# Side-chain swaps in a nanobody against a TIGR03085 family protein

The target is a TIGR03085 family protein from Bowdeniella.

Target sequence: MSLAQRERHSLIDLLGSVGPDAPTLCEGWTTADLAAHLFVRENRPRALPGMSGGRFRDVAEREMAQAFDELGYEGILARLAGGPPALMQVADAAMNTIEYFVHHEDVRRAGVVDSEEYVRPLSEADRVELARRLGLMAAAVPAPDAFPTYLHATDLPEPLTWKLRGATGPVARRVVGPVGEVTLWLLGRYDHARVSDDLRALP

Starting nanobody, numbered sequentially along the chain: EVQLVESGGGLVQPGGSLRLSCAASGGIFSLYIMGWFRQAPGKEREFVAAIFVGEGVTAYADSVKGRFTISADNSKNTAYLQMNSLKPEDTAVYYCAKIDPLWNVDWGQGTLVTVSS

Predicted starting complex, target first:
């Protein structure tokens, strides 16, 4: 079973356990909203940008509401548990390791005040797989501000560093921590990722 | 910044073959999911085939399985759709799509395929 599949199942179990009205780290979204988002992404291709004539956001919101009307929360979870449909098996290979890892943490960390208990253990094999996927993601993501940005994972068999696209200059942002935390930082969970995030002059 | 250029469309008789090409500029091609979608007159755009370029994982709509083959050439930043055993119902404008790791989608301008006896 792949890391993406294990994270999917763990996220679905957690969503079932906490119910539809729990908070997530995605601003403005409950667990119901997060579940519907994942379902629509995998099962409603008309919500892809450019597929339909309407504005992308309006189409996605309409498809999410429709999914709740048709299936309810438990129905959505059952469909997600069945895995991606054929169309989205390509996305499962390409993107869902990061997608489901990050959203699993979005539910786990919401409302938790003691940050030392956030970081869950990952096996070495899972950290290596996550690092492989993080490297692909980092190649596509621009630095979030004017500073060249370097990501450094501390819990891998070999030290790995990735540079984000775009920014150049004599002062760089260094983001350092366990590979899972660096992943969360990259995907915008700045306040919840357990990383050091410092500016350093480049040699 | 990424531009997609489709080519290879045209008129073909039923049972014939065509190969569509989609050349992508910009970015790192192996990171993309490259896809083909089609839109017949008066119909919604529908999925045809996709490939994750970096690992070669593919998916096909049921209506084209066994007849169409998607592939990618990383050295040319180009995805291909080999269409065999074409039928009149395959007549449509075919659009190339690129999906990046952040779920951004870029679309090509489309290339017309007409299957007519």
């Amino acid at each position: 079973m792949s890391l993406a599949q294990r994270e999917r199942h763990s996220l679905i179990d957690l969503l079932g356990s906490v119910g539809p009205d729990a908070p997530t780290l995605c601003e403005g979204w409950t667990t119901a909203d997060l579940a519907a988002h994942l379902f629509v992404r995998e099962n409603r291709p008309r919500a892809l940008p450019g597929m339909s004539g309407g504005r992308f956001r309006d189409v996605a919101e309409r498809e999410m509401a429709q999914a709740f009307d048709e299936l309810g929360y438990e129905g959505i979870l059952a469909r997600l548990a069945g895995g991606p449909p054929a169309l989205m098996q390509v996305a499962d290979a390409a993107m869902n390791t990061i997608e489901y890892f990050v959203h699993h943490e979005d539910v786990r960390r919401a409302g938790v005040v003691d940050s030392e208990e956030y970081v869950r253990p990952l096996s070495e094999a899972d950290r290596v797989e996550l690092a492989r996927r993080l490297g692909l993601m980092a190649a596509a993501v621009p630095a979030p501000d004017a500073f060249p940005t370097y990501l450094h994972a501390t819990d891998l068999p070999e030290p790995l560093t990735w540079k984000l696209r775009g920014a150049t200059g004599p002062v760089a942002r260094r983001v350092v921590g366990p590979v899972g935390e660096v992943t969360l930082w990259l995907l915008g969970r700045y306040d919840h990722a357990r990383v050091s995030d410092d500016l350093r002059a480049l040699p | 910044e990424v531009q997609l250029v489709e080519s290879g469309g045209g008129l073909v008789q039923p049972g014939g073959s065509l190969r569509l090409s989609c050349a992508a500029s910009g970015g790192i091609f192996s990171l993309y999911i490259m896809g083909w979608f089609r839109q017949a007159p008066g119909k919604e755009r529908e999925f045809v085939a996709a490939i994750f370029v970096g690992e070669g994982v593919t998916a096909y709509a049921d209506s084209v399985k066994g007849r169409f083959t998607i592939s990618a050439d990383n050295s040319k930043n180009t995805a291909y759709l080999q269409m065999n055993s074409l039928k009149p119902e395959d007549t449509a404008v075919y659009y190339c799509a690129k999906i990046d790791p952040l779920w951004n989608v870029d679309w090509g301008q489309g290339t017309l395929v007409t299957v007519s006896s």

All structures and binding outcomes here are computed predictions, not measurements.

## Isoleucine 28 to threonine, phenylalanine 52 to leucine, valine 57 to glycine

The predicted call on these swaps is enhanced binding. In CDR1, Ile28 only grazes target Ala139, whereas the polar Thr28 hydrogen-bonds to the backbone of target Ala140 and meets Arg165. In CDR2, Leu52 keeps target Ala94 and trades Ala93 for Val90 and Ala91, while Gly57 gives up most of valine's contact. No swap can be credited alone, and the candidate becomes the reference, the design on which further swaps are made.

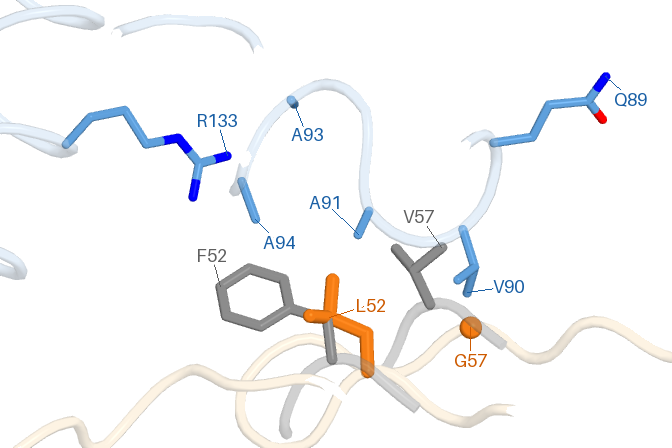
Leucine 52 and glycine 57 near target Val90, Ala93 and Ala94, with old side chains gray, new ones orange and target residues blue. Dashes in these pictures mark polar contacts in a single prediction; some don't hold up in repeat predictions, and the text doesn't count them.

## Proline 101 to leucine

For the leucine variant, predicted affinity improves. In CDR3, Pro101 rests on target Met95, while Leu101 reaches target Ala94 and Leu136. A longer, more flexible side chain probably fits this nonpolar patch better. The swap is kept.

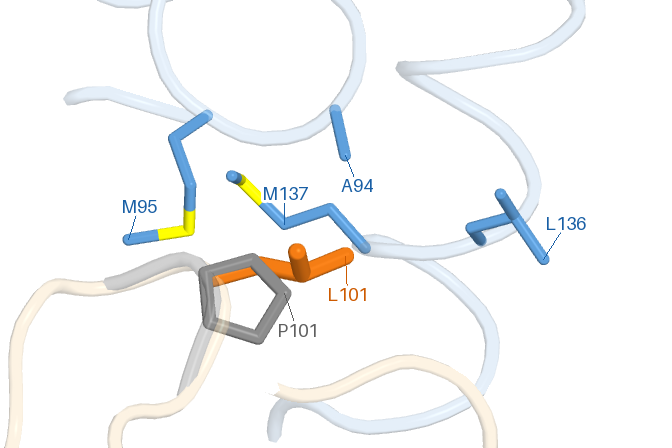
Proline 101 to leucine, with target Ala94, Met95 and Leu136.

## Alanine 59 to histidine

The model suggests that this CDR2 swap leaves affinity lower than the reference's. Either residue touches target Ala86, but the binder's framework loses contacts with target Leu48 and Met51, so the larger ring may disturb how the nanobody sits.

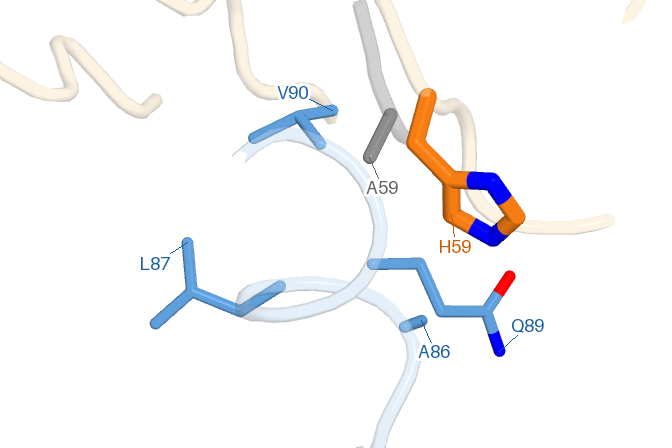
Alanine 59 to histidine, with target Ala86 and Leu87.

## Isoleucine 33 to glutamate

With glutamate at this CDR1 position, the candidate is expected to bind far worse. Contact moves from target Ala91 to Leu87 and Val90, and binder Thr28 loses its hydrogen bond. Placing a charge against nonpolar side chains is the likely cost.

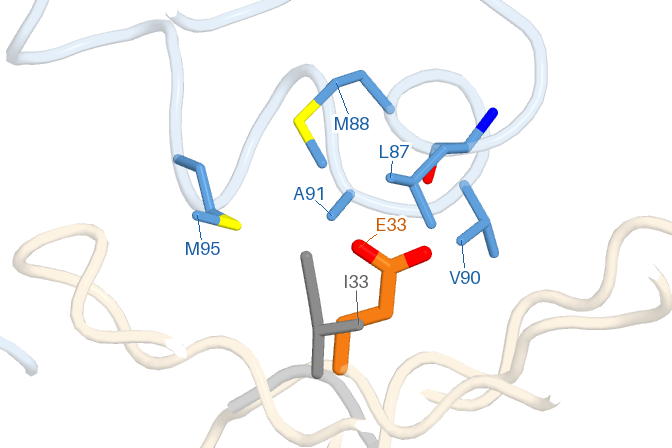
Isoleucine 33 to glutamate, with target Leu87, Val90 and Ala91.

## Alanine 50 to threonine, leucine 52 to isoleucine, leucine 102 to isoleucine

These swaps amount to a large predicted loss for binding. In the reference, CDR2's Ala50 and Leu52 face the target helix around Val90, and CDR3's Leu102 lies on target Met137 and Val141. The candidate cannot be placed reliably. All three new side chains branch near the backbone, which may hinder the fit.

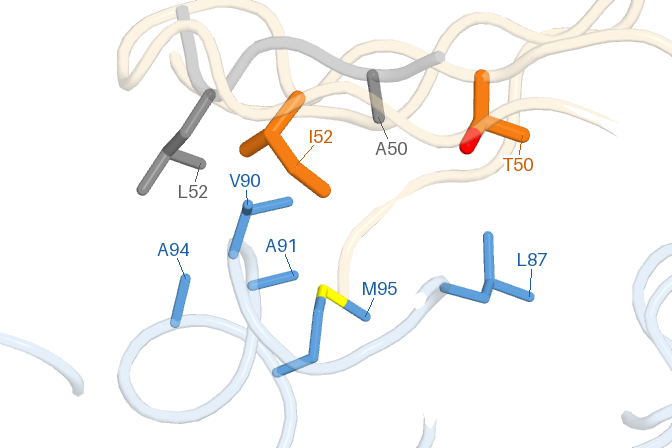
Isoleucine 52 and threonine 50, with target Leu87, Val90 and Ala94.

## Leucine 31 to valine, aspartate 100 to asparagine

The prediction for this pair is stronger binding. In CDR1, residue 31 moves from target Ala94 to Leu136. In CDR3, residue 100 sheds its charge but still only brushes target Met95. The contacts do not reveal which swap helps, and both enter the reference.

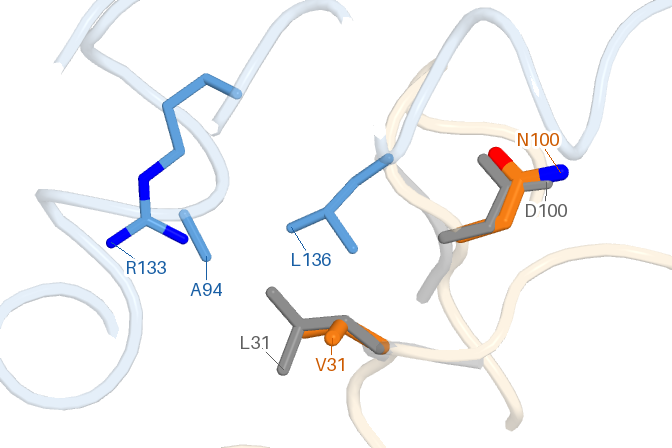
Valine 31 and asparagine 100, with target Ala94 and Leu136.

## Leucine 101 to glutamine

For the glutamine variant, computed affinity holds about steady. Leu101 leans on target Ala94, whereas Gln101 hydrogen-bonds to that residue's backbone. The bond may offset the lost nonpolar contact. The reference keeps leucine.

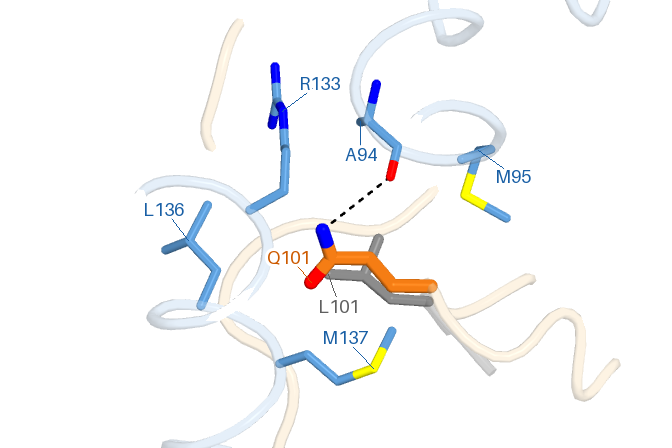
Leucine 101 to glutamine, with target Ala94 and Met95.

## Phenylalanine 29 to lysine, serine 30 to asparagine

The model puts affinity lower after these CDR1 swaps. Asn30 sits more firmly on target Leu136 than serine does, but Lys29 abandons the ring's contact with target Ala140. Binder Thr28 also lets go, suggesting that Phe29 helps position the loop.

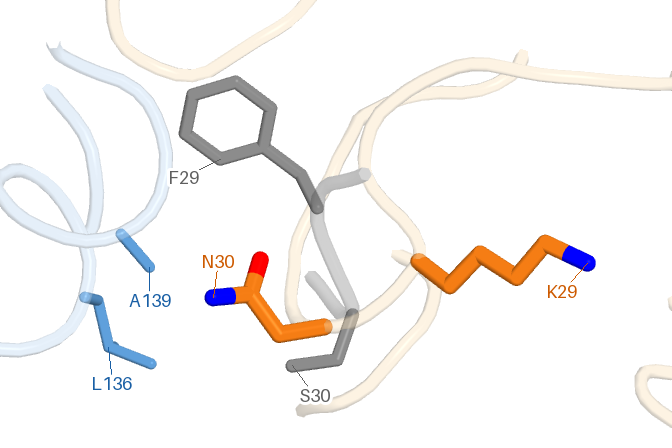
Lysine 29 and asparagine 30 near target Leu136 and Ala139, with the old binder overlaid on the new pose.

## Threonine 28 to tryptophan, valine 31 to histidine

With these CDR1 swaps in place, the nanobody is predicted to bind much worse. His31 keeps valine's contact with target Leu136, but Trp28 finds no stable partner. Losing threonine's hold on target Ala140 and Arg165 is a plausible cause, though histidine may contribute.

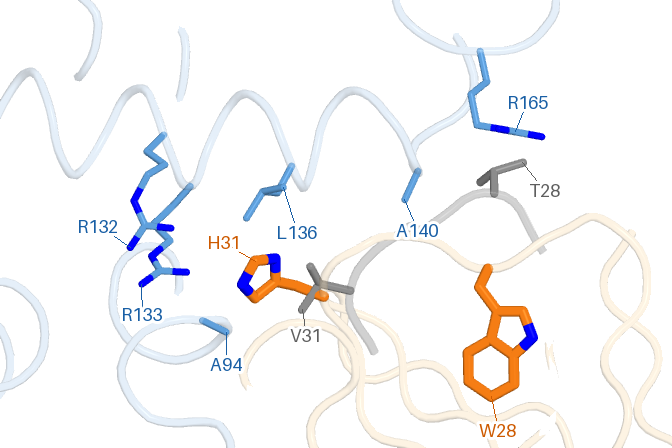
Tryptophan 28 and histidine 31, with target Leu136, Ala140 and Arg165.

## Leucine 52 to tyrosine

Tyrosine here reads as a loss for modelled binding. Like leucine, it covers target Val90, Ala91 and Ala94, so the contacts do not explain the decline. This nonpolar helix face may prefer a compact aliphatic group to a hydroxyl-bearing ring.

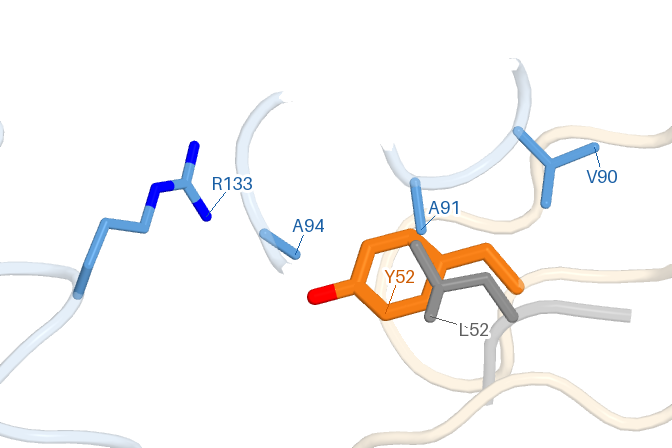
Leucine 52 to tyrosine, with target Val90, Ala91 and Ala94.

## Glycine 57 to tyrosine, isoleucine 99 to lysine, valine 105 to tryptophan

The predicted call is sharply reduced binding. In the reference, Gly57 skims target Val90, while CDR3's Ile99 lies near target Met95 and Val105 rests on target Leu48 and Pro49. No dependable arrangement emerges for the candidate, perhaps because these nonpolar sites cannot accept the added bulk or charge.

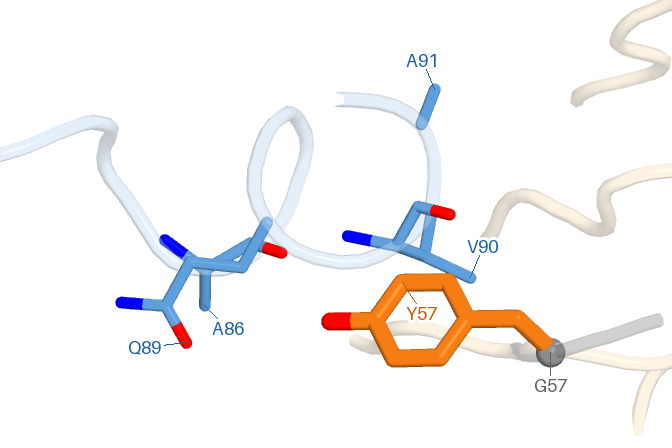
Glycine 57 to tyrosine, overlaid on the earlier design's pose near target Gln89 and Val90.

## Glutamate 55 to serine, leucine 101 to valine, tryptophan 103 to phenylalanine

For this candidate, predicted affinity declines steeply. Ser55 in CDR2 touches target Val90 but forfeits glutamate's salt bridges to target Arg132 and Arg133. In CDR3, residue 101 moves from target Ala94 to Met95, and Phe103 keeps tryptophan's partners while adding target Leu48, Met51 and Ser52. The whole binder shifts and its Thr28 detaches, so the new contacts apparently fail to repay the lost ones.

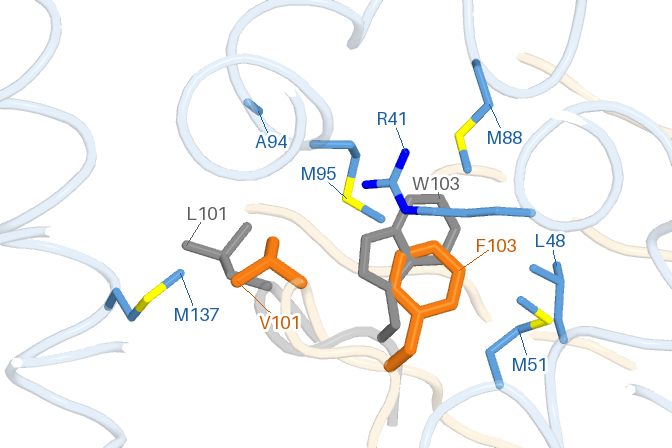
Phenylalanine 103 and valine 101, with target Arg41, Met51 and Met95.

## Leucine 101 to tryptophan

The model suggests that tryptophan leaves affinity far lower than before. Leucine fits against target Ala94, but this candidate has no trustworthy bound position. Since the site accepts glutamine, size is a likelier problem than polarity.

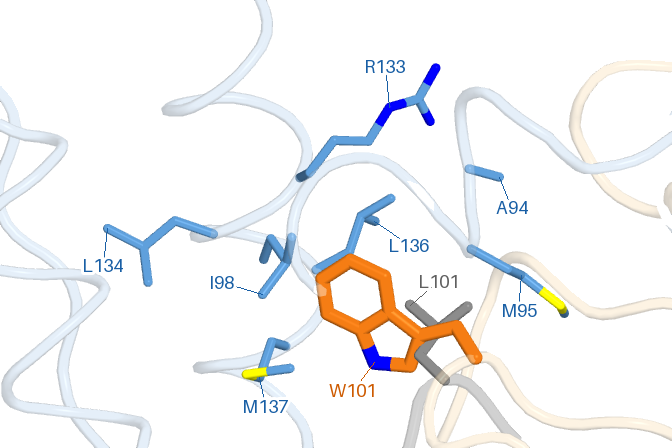
Leucine 101 to tryptophan, with target Ala94, Leu136 and Met137.

## Phenylalanine 29 to serine, isoleucine 99 to tyrosine

With this pair in place, binding is expected to be much weaker. Tyr99 engages target Leu48 and Leu87, where isoleucine makes only light contact with the target. Ser29, however, loses target Ala140, as does binder Thr28. This again hints that Phe29 supports CDR1, although neither swap is isolated.

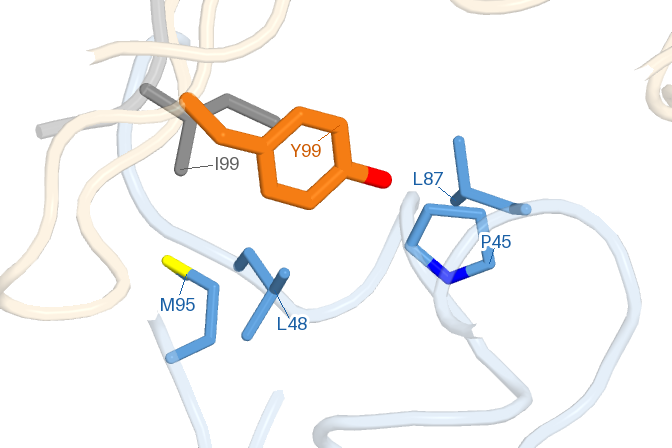
Isoleucine 99 to tyrosine, with target Leu48 and Leu87.

## Valine 31 to isoleucine, threonine 58 to valine, tryptophan 103 to arginine

Together these are a heavy loss for predicted binding. Binder residues 31 and 58 keep their contacts. Arg103 takes tryptophan's place against target Arg41, Met88 and Met95 and adds a hydrogen bond to target Asn96. Repulsion between the two arginines probably outweighs that bond.

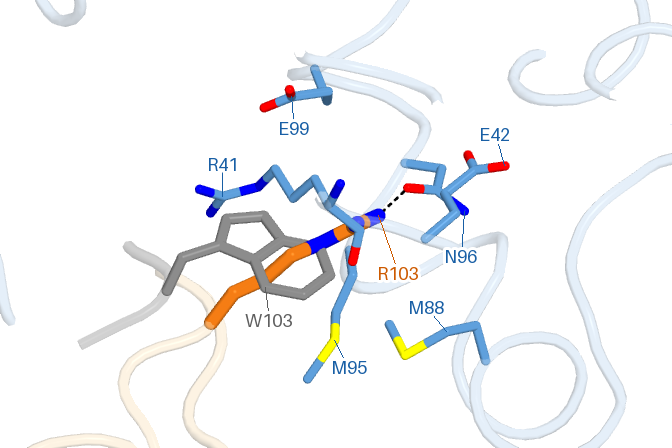
Tryptophan 103 to arginine, with target Arg41, Met88, Met95 and Asn96.

## Serine 30 to glutamate, leucine 52 to glutamate, threonine 58 to isoleucine

The prediction here is greatly reduced binding. Binder Ser30 and Thr58 are peripheral in the reference, whereas Leu52 covers target Val90, Ala91 and Ala94. A carboxylate on that nonpolar face is the main suspect, but the modelled complex is too uncertain to show new contacts.

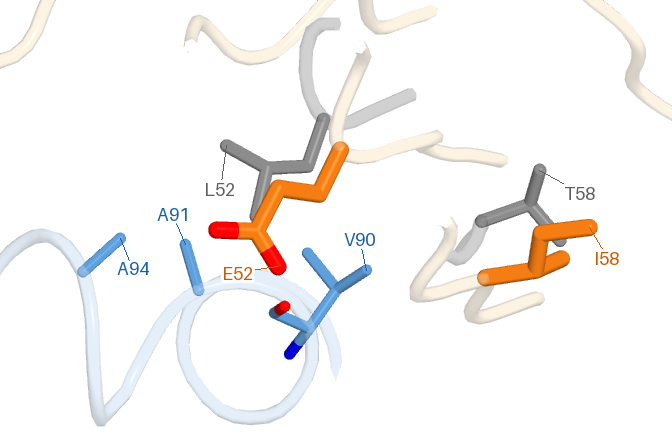
Glutamate 52 and isoleucine 58, with target Val90, Ala91 and Ala94.

## Glycine 56 to aspartate, leucine 101 to aspartate

For the double aspartate variant, computed affinity falls sharply. In the reference, CDR2's Gly56 grazes target Val90 and Leu101 meets target Ala94. The candidate finds no convincing placement, possibly because stripping water from either charge costs too much.

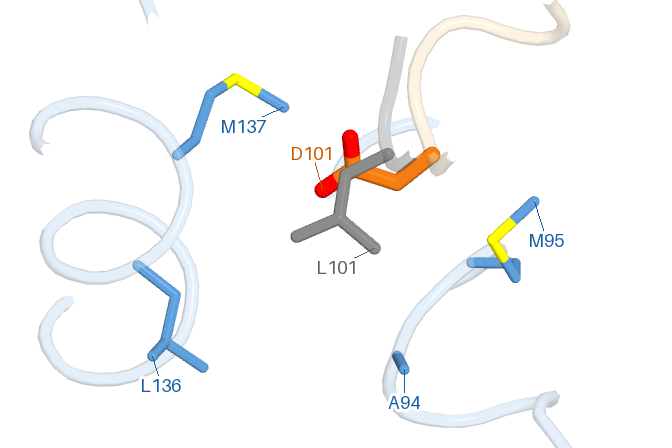
Leucine 101 to aspartate, with target Ala94, Met95 and Met137.

## The final design and what the target asks of a binder

The best design carries Thr28, Val31, Leu52, Gly57, Asn100 and Leu101. It is predicted to bind far better than the starting nanobody, with a confidently modelled interface.

Final sequence: EVQLVESGGGLVQPGGSLRLSCAASGGTFSVYIMGWFRQAPGKEREFVAAILVGEGGTAYADSVKGRFTISADNSKNTAYLQMNSLKPEDTAVYYCAKINLLWNVDWGQGTLVTVSS

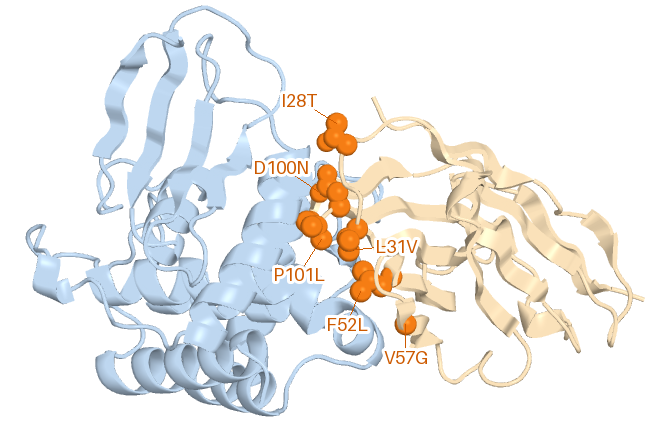
The final complex, with the target pale blue, the binder pale orange and side chains that differ from the start as orange spheres.

The predictions favor a largely nonpolar interface built from moderately sized side chains. Binder Ile33 and Leu52 cover the target surface from Val90 to Met95, while binder Leu102 meets target Met137 and binder Val105 meets target Leu48 and Pro49. Binder position 101 does best with a medium, uncharged residue, either leucine or glutamine.

Other preferences rest on combined swaps and are less certain. In CDR1, the predictions favor Thr28 bonded to the backbone of target Ala140, with Phe29 beside it. They also favor keeping binder Trp103 against target Arg41, Met88 and Met95, and the acidic binder Glu55 opposite target Arg132 and Arg133.

They disfavor charges facing nonpolar patches, a positive charge beside target Arg41, and bulky rings at binder positions 52, 59 and 101. Extra contacts alone are a poor guide, since several candidates gain them while releasing Thr28 and are predicted to bind worse.